Minibinder variants against an expressed protein from Oryza

The target is an expressed protein from Oryza, the rice genus, or possibly one domain of it.

Target sequence: MDVTFQMWAGGALLGARKGRSFTAEIGSTSSLQRMKTAVMNQEGFPVQHQRPFFGGVEMQEKGDDTTREYSIVKGSTIDLLIPYRYRGAAADR

Starting minibinder, 85 residues: MDLLEELQEFEDPKDALKYLKKEIKENGENIDFKELRSQFIKAFKENKKVIKENPKMRKLLLQIYKKAKKYYKKFFKLIDEAIAS

Here is the predicted structure of the unmutated complex.
């Protein structure tokens, strides 16, 4: 299923900034680790630096059914907090 | 190189402030401190707008903002001291 990831870049001295969005194909039942791995393979963000939020709540690993446990469906938006250094990979670099 | 953007690359505000101290000492004559100060103020005002416009993420965005705000007085102290010297 296609899921939209809305990026947020956390800054050291300034607050977070809303970044670009992207779409990734995630299994209808998927672990949090598998979802993060899919994002890493597509966008290059290391798994350990990914902090996904759904409905404003940081997602926790719930095993192989994590996406289902959070009621993530086709067209859902996951807010993804990442280190600021990844915000401009597609921009003016 | 935009110094404000370089400071944002740090994950810890303490490290960003250490970097700023070093840049002032080593390259201070090449820094427009009044412009840097103005850019920083504009960026903090933008945080309030971002939080207001994104109510679903408000708790996280406020936490990040408050963490950064704890250090903004130290940031201005360094700039104001550099202007004075």
């Amino acid at each position: 299923m296609d899921v939209t990831f809305q990026m947020w870049a956390g800054g050291a001295l300034l607050g977070a900034r809303k970044g670009r969005s992207f779409t990734a194909e995630i299994g209808s039942t998927s672990s949090l680790q598998r979802m993060k791995t899919a994002v890493m393979n597509q966008e290059g963000f290391p798994v350990q630096h990914q902090r996904p939020f759904f409905g404003g709540v940081e997602m926790q690993e719930k095993g192989d059914d994590t996406t289902r446990e959070y009621s993530i469906v086709k067209g859902s938006t996951i807010d993804l907090l990442i280190p600021y250094r990844y915000r401009g990979a597609a921009a003016d670099r | 190189m935009d110094l404000l953007e370089e400071l944002q690359e740090f994950e810890d505000p303490k490290d960003a402030l250490k970097y700023l101290k070093k840049e002032i000492k080593e390259n201070g004559e090449n820094i427009d401190f009044k412009e840097l100060r103005s850019q920083f103020i504009k960026a903090f005002k933008e945080n309030k707008k971002v939080i207001k416009e994104n109510p679903k993420m408000r708790k996280l965005l406020l936490q990040i903002y408050k963490k950064a705000k704890k250090y903004y007085k130290k940031f201005f102290k360094l700039i104001d001291e550099a202007i004075a010297s």

The site on the target combines a strand surface, including Trp8, Arg17, Phe53, Asp79 and Leu81, with a loop from Gly11 to Gly15 and a patch formed by Tyr84, Arg85 and Arg87. All structures and binding outcomes here are predictions, with no experimental measurements behind them. Each variant mutates the best binder so far, called the incumbent, and its mutations carry forward only if it takes that place.

1. Q: How does L61A change binding to the target? A: It sharply erodes predicted binding. Leu61, in the binder's fourth helix, rests against target Trp8, and with alanine the binder cannot be placed reliably on the target. The larger hydrophobic side chain probably supports this contact, the binder's own fold, or both.

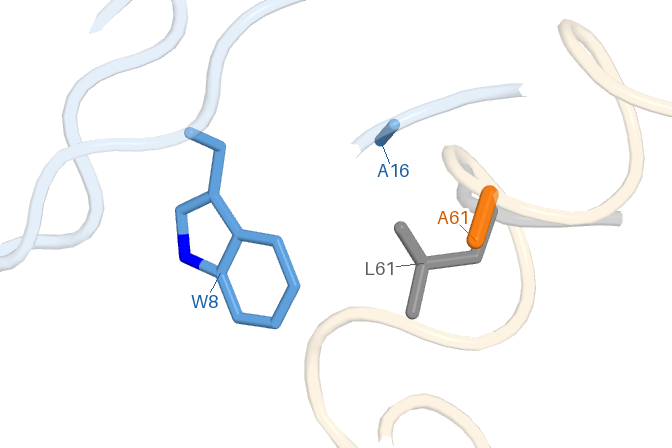
L61A beside target Trp8 and Ala16, with the old side chain gray, the new one orange and target residues blue. These views use one predicted model apiece and draw its polar contacts as dashes; a bond that most other predictions lack is treated as absent in the text.

2. Q: Does L7V compromise binding relative to the incumbent? A: No, the predictions match, so Leu7 stays. Either side chain reaches target Leu13 from the binder's first helix, suggesting that a smaller hydrophobic group suffices. Binder Glu9 adds a hydrogen bond to the backbone of target Arg85, without evident benefit.

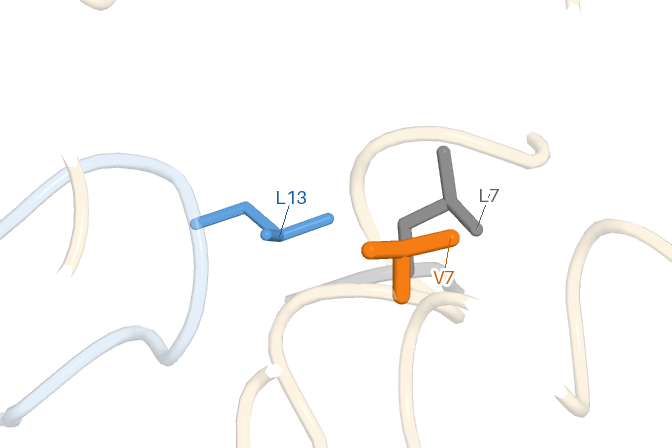
L7V beside target Leu13.

3. Q: Is the N54D variant a stronger binder than the incumbent? A: No, it is modelled as equivalent and is set aside. This binder loop residue keeps touching target Trp8, but loses its hydrogen bond to target Lys18 and brings a negative charge near target Asp79. New hydrogen bonds elsewhere, to target Tyr84 and Leu13, may compensate.

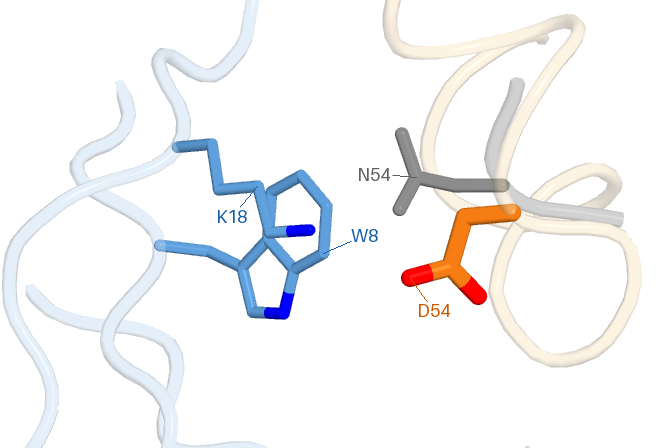
N54D beside target Trp8 and Lys18.

4. Q: What does E5I do to binding? A: It leaves predicted binding about as it is, and Glu5 stays. This first-helix position trades a salt bridge with target Arg87 for nonpolar contact with target Tyr84, apparently an even exchange.

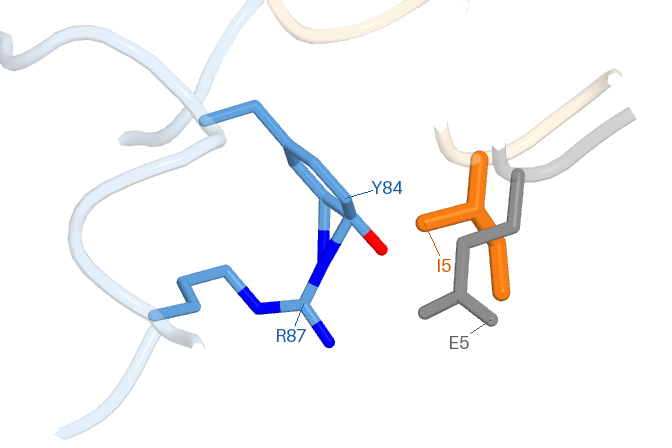
E5I beside target Tyr84 and Arg87.

5. Q: Does V50I compromise binding? A: No, it is a predicted improvement and becomes the incumbent. Valine in the binder's third helix touches target Trp8, while isoleucine also reaches target Arg17. Its extra carbon probably extends the packing while preserving a branched, hydrophobic shape.

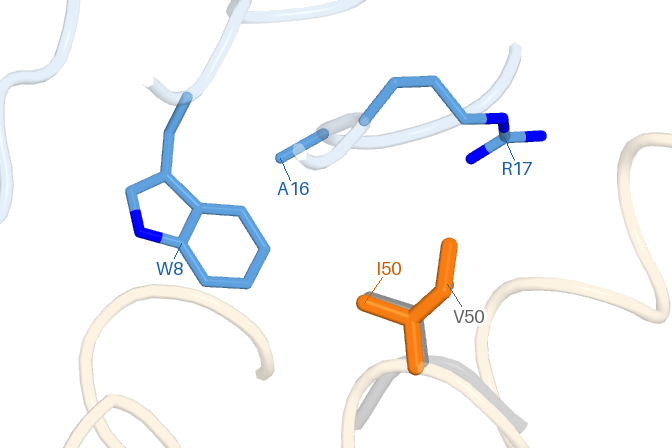
V50I beside target Trp8, Ala16 and Arg17.

6. Q: Is the variant with E5D and I64M a stronger binder? A: Yes, it is computed to be stronger, and both mutations carry forward. Binder Asp5 keeps the incumbent's hydrogen bond to target Tyr84 and salt bridge to target Arg87, and now nestles against both. In the fourth helix, Met64 still covers target Gly15 and Ala16 but exchanges Leu81 for Gly10. Binder Gln8 gains a hydrogen bond to the backbone of target Gly15. Neither mutation can be credited alone.

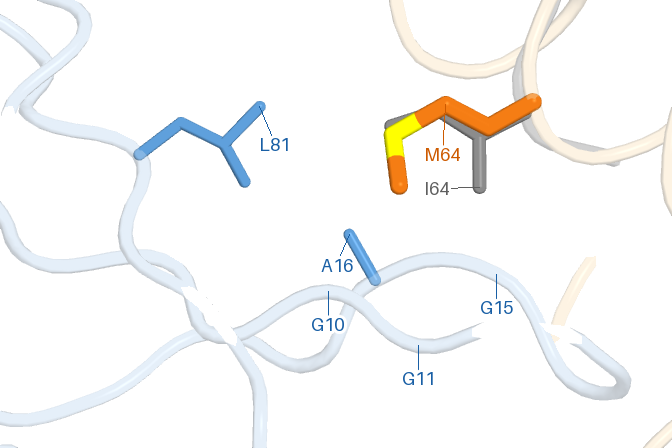
I64M beside target Gly10, Gly11, Gly15, Ala16 and Leu81.

7. Q: How does F75R affect binding? A: It greatly erodes predicted binding. Phe75, in the binder's fourth helix, only grazes target Leu13. Arginine hydrogen-bonds to that residue's backbone, but binder Gln8 loses bonds to the target backbone at Ala12, Leu13 and Gly15. A long, charged side chain may unsettle the fit around this nonpolar loop.

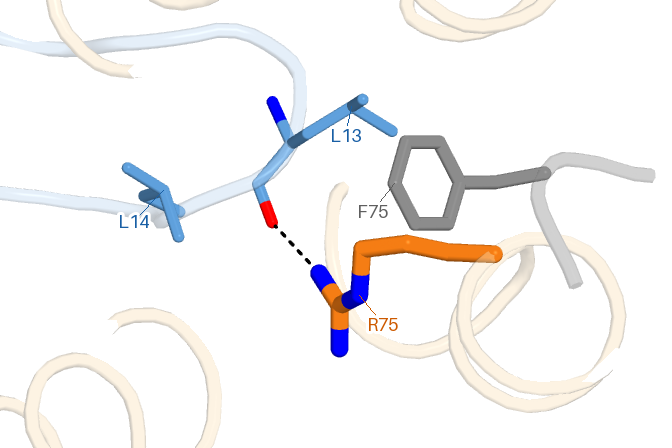
F75R beside target Leu13 and Leu14.

8. Q: Do A43R and A68Y together compromise binding? A: Yes, they are predicted to. In the third helix, Arg43 keeps alanine's contact with target Leu14 and hydrogen-bonds to target Tyr84, but loses the backbone bond to target Arg17 and sets a like charge beside it. In the fourth helix, Tyr68 reaches beyond target Leu13 to Gly11 and Ala12, while binder Gln8 loses hydrogen bonds to that loop. Repulsion, crowding or both could be responsible.

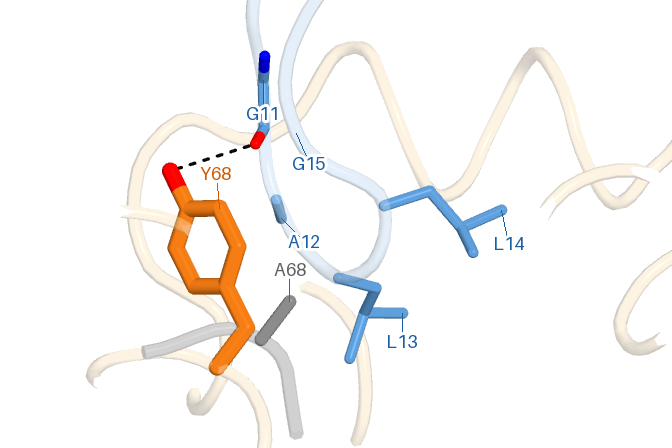
A68Y beside the target loop from Gly11 to Gly15.

9. Q: Is the M57R variant a stronger binder? A: No, it is modelled as weaker. Met57, in a binder loop, lies against target Trp8, Phe53 and Asp79. Arginine forms a salt bridge with Asp79 but gives up Phe53, and contacts shift elsewhere. The charge pair seems a poor substitute for methionine's fit against both aromatic rings.

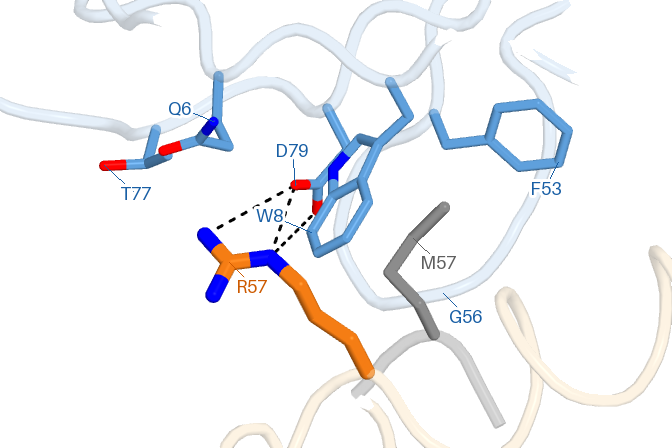
M57R near target Trp8, Phe53 and Asp79.

10. Q: How does F75I change binding? A: It boosts predicted binding and joins the incumbent. Isoleucine settles against target Leu13, which phenylalanine only brushed. Binder Gln8 and Tyr72 gain hydrogen bonds to the target loop's backbone, although binder Asn47 loses its bonds to target Leu14 and Arg17. A compact hydrophobic side chain probably seats the loop better.

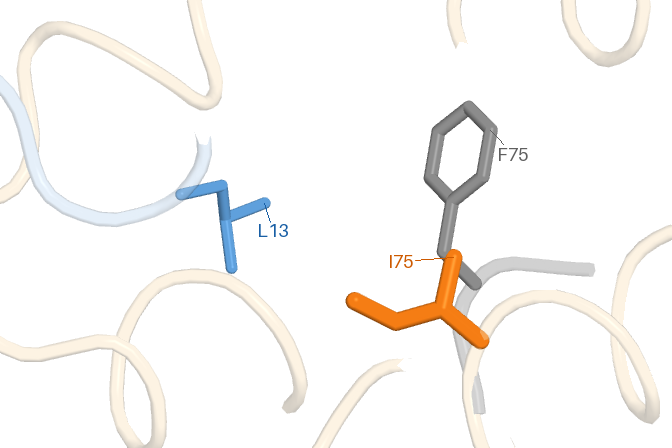
F75I beside target Leu13.

11. Q: Does Q8W compromise binding relative to the incumbent? A: Yes, severely, according to the prediction. From the binder's first helix, Gln8 hydrogen-bonds along the target backbone from Ala12 to Gly15. Tryptophan lies against target Leu14, Arg17 and Tyr84, but of those bonds keeps only the one to Gly15. Its ring apparently cannot replace an amide that both donates and accepts hydrogen bonds.

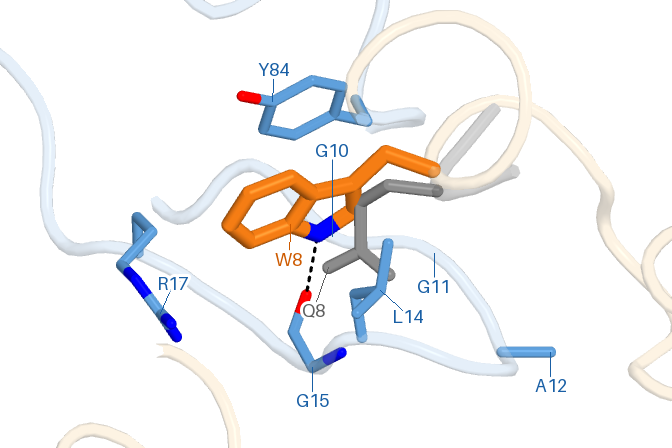
Q8W near target Ala12, Leu14, Gly15, Arg17 and Tyr84.

12. Q: Is the A68L variant a stronger binder? A: No, it is expected to be far weaker. Binder Ala68 touches target Leu13, and leucine adds Leu14. However, binder Leu4, Asp5 and Gln8 each lose some packing against the target, suggesting that extra bulk here disturbs the seating of the first helix.

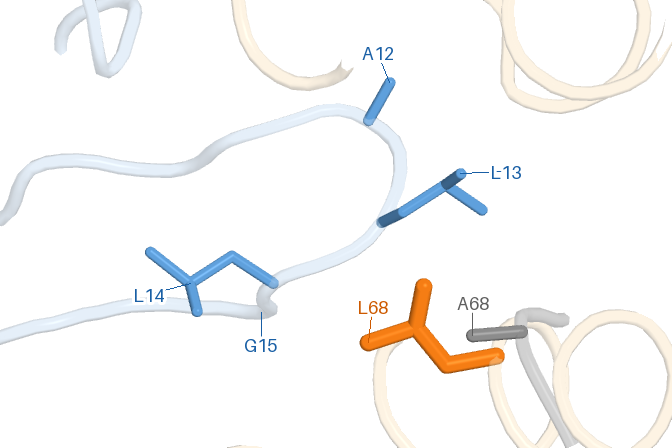
A68L beside target Ala12, Leu13, Leu14 and Gly15.

13. Q: What does D5N do to binding? A: It erodes predicted binding. Asparagine preserves aspartate's contacts with target Tyr84 but loses both the salt bridge and the packing with target Arg87. Charge probably matters for this short polar side chain, although the even result for E5I, in an earlier incumbent, suggests that nonpolar contact can sometimes substitute.

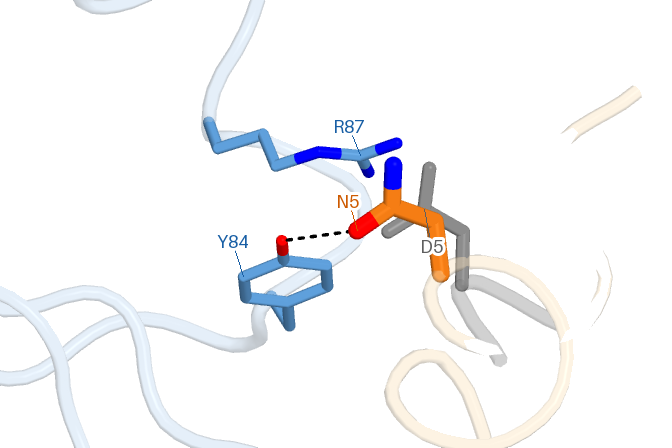
D5N beside target Tyr84 and Arg87.

14. Q: Do D5E and A68Y together compromise binding? A: Yes, computed binding falls steeply. Binder Glu5 keeps the Tyr84 contacts and Arg87 salt bridge on the target, but no longer rests against Arg87. Binder Tyr68 touches target Gly15 as well as Leu13, and binder Gln8 loses its backbone pairing with target Ala12. Crowding at position 68 would agree with A68L, but the two mutations' effects cannot be separated.

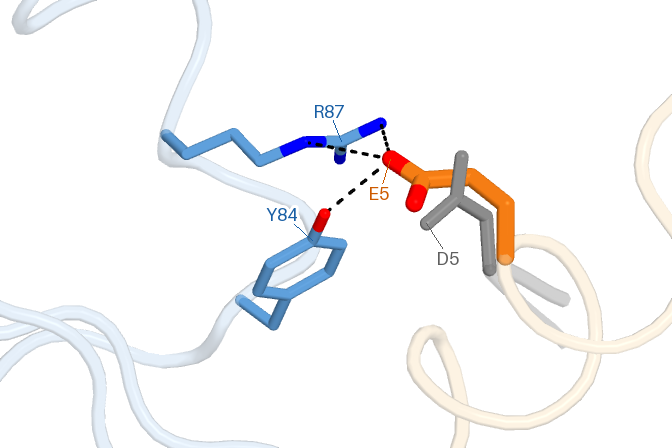
D5E beside target Tyr84 and Arg87.

15. Q: Is the A43G variant a stronger binder? A: Yes, it is predicted to be stronger and becomes the incumbent. Glycine keeps this third-helix position's backbone hydrogen bond to target Arg17 and gives up contact with target Leu14. Elsewhere, a hydrogen bond to target Gly15 and a contact with target Ala12 disappear. The contacts do not explain the gain.

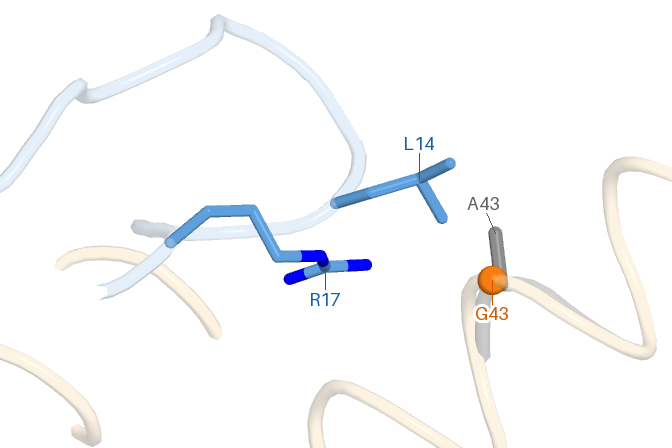
A43G beside target Leu14 and Arg17.

16. Q: How does D12R affect binding? A: It leaves modelled binding essentially unchanged, so Asp12 stays. Either residue in this binder loop makes only glancing contact with target Ala12, which is probably why reversing the charge matters little.

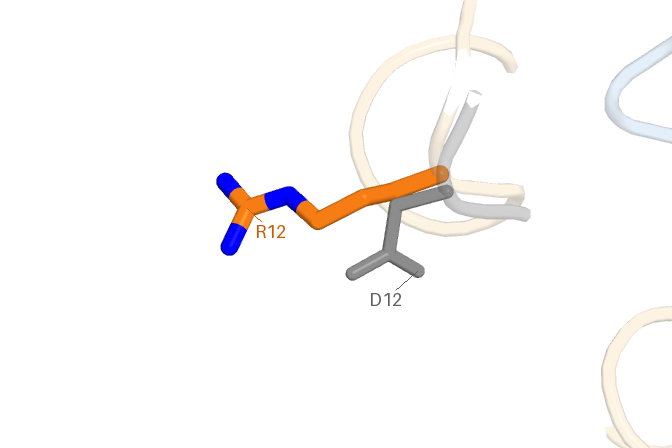
D12R, with no target residue close enough to be drawn.

17. Q: Does D5Q compromise binding? A: Yes, it weakens predicted binding. Glutamine hardly engages target Tyr84 and Arg87, losing aspartate's hydrogen bond and salt bridge. A salt bridge gained between binder Glu11 and target Arg85 apparently does not make up the difference.

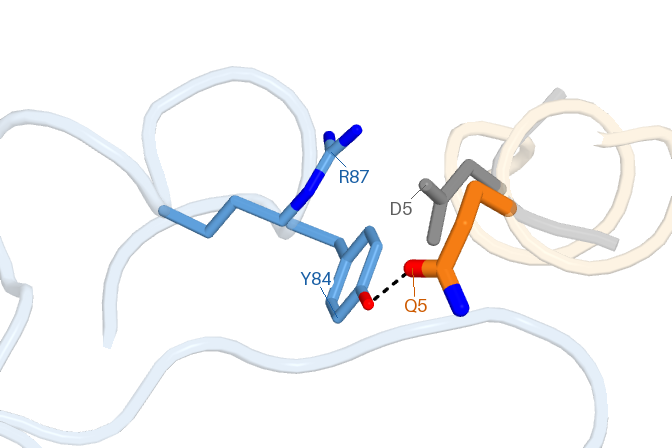
D5Q beside target Tyr84 and Arg87.

18. Q: Is the M64H variant a stronger binder? A: No, it is computed to be much weaker. Binder Met64 lies across target Gly10, Gly15 and Ala16, whereas histidine only skims these and Leu81. A rigid, polar ring probably follows this surface of small residues less well than a nonpolar chain does.

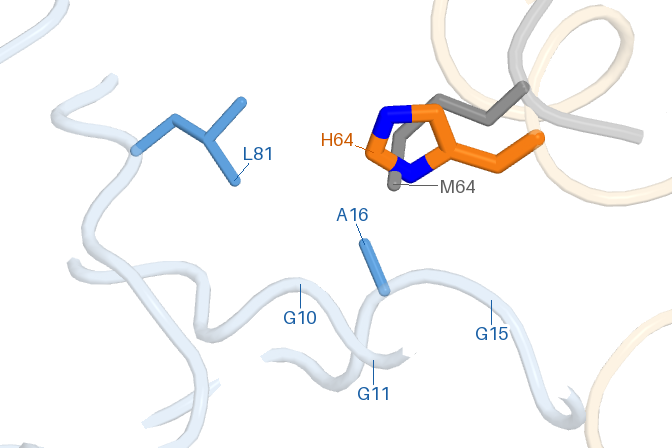
M64H beside target Gly10, Gly11, Gly15, Ala16 and Leu81.

The best design overall is variant 15, which carries E5D, A43G, V50I, I64M and F75I. It is predicted to bind far better than the starting design, with a confidently modelled interface.

Final sequence: MDLLDELQEFEDPKDALKYLKKEIKENGENIDFKELRSQFIKGFKENKKIIKENPKMRKLLLQMYKKAKKYYKKIFKLIDEAIAS

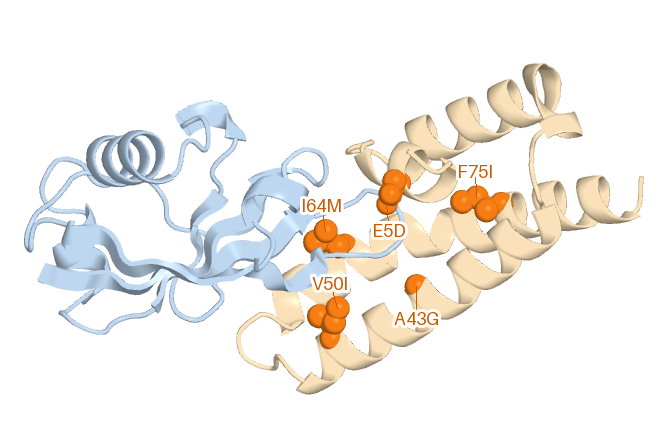
The final complex, with the target pale blue, the binder pale orange and side chains that differ from the start as orange spheres.

Against this target, the predictions favor a binder that combines hydrophobic packing with hydrogen bonds to the loop backbone. Binder Ile50, Met57 and Leu61 gather around target Trp8, and binder Met64 covers the small residues nearby. Glutamine at binder position 8 bonds along the target loop, while a small alanine at 68 and a branched isoleucine at 75 meet target Leu13. Aspartate at binder position 5 engages target Tyr84 and Arg87 and fares better than either neutral amide. Glycine is favored at binder position 43, for unclear reasons.

The mutations tried at binder positions 7, 12 and 54 make little predicted difference. The predictions disfavor trimming position 61 to alanine, enlarging 68, or placing tryptophan at 8, histidine at 64 or arginine at 57 or 75, even where the new side chain offers a salt bridge or hydrogen bond of its own.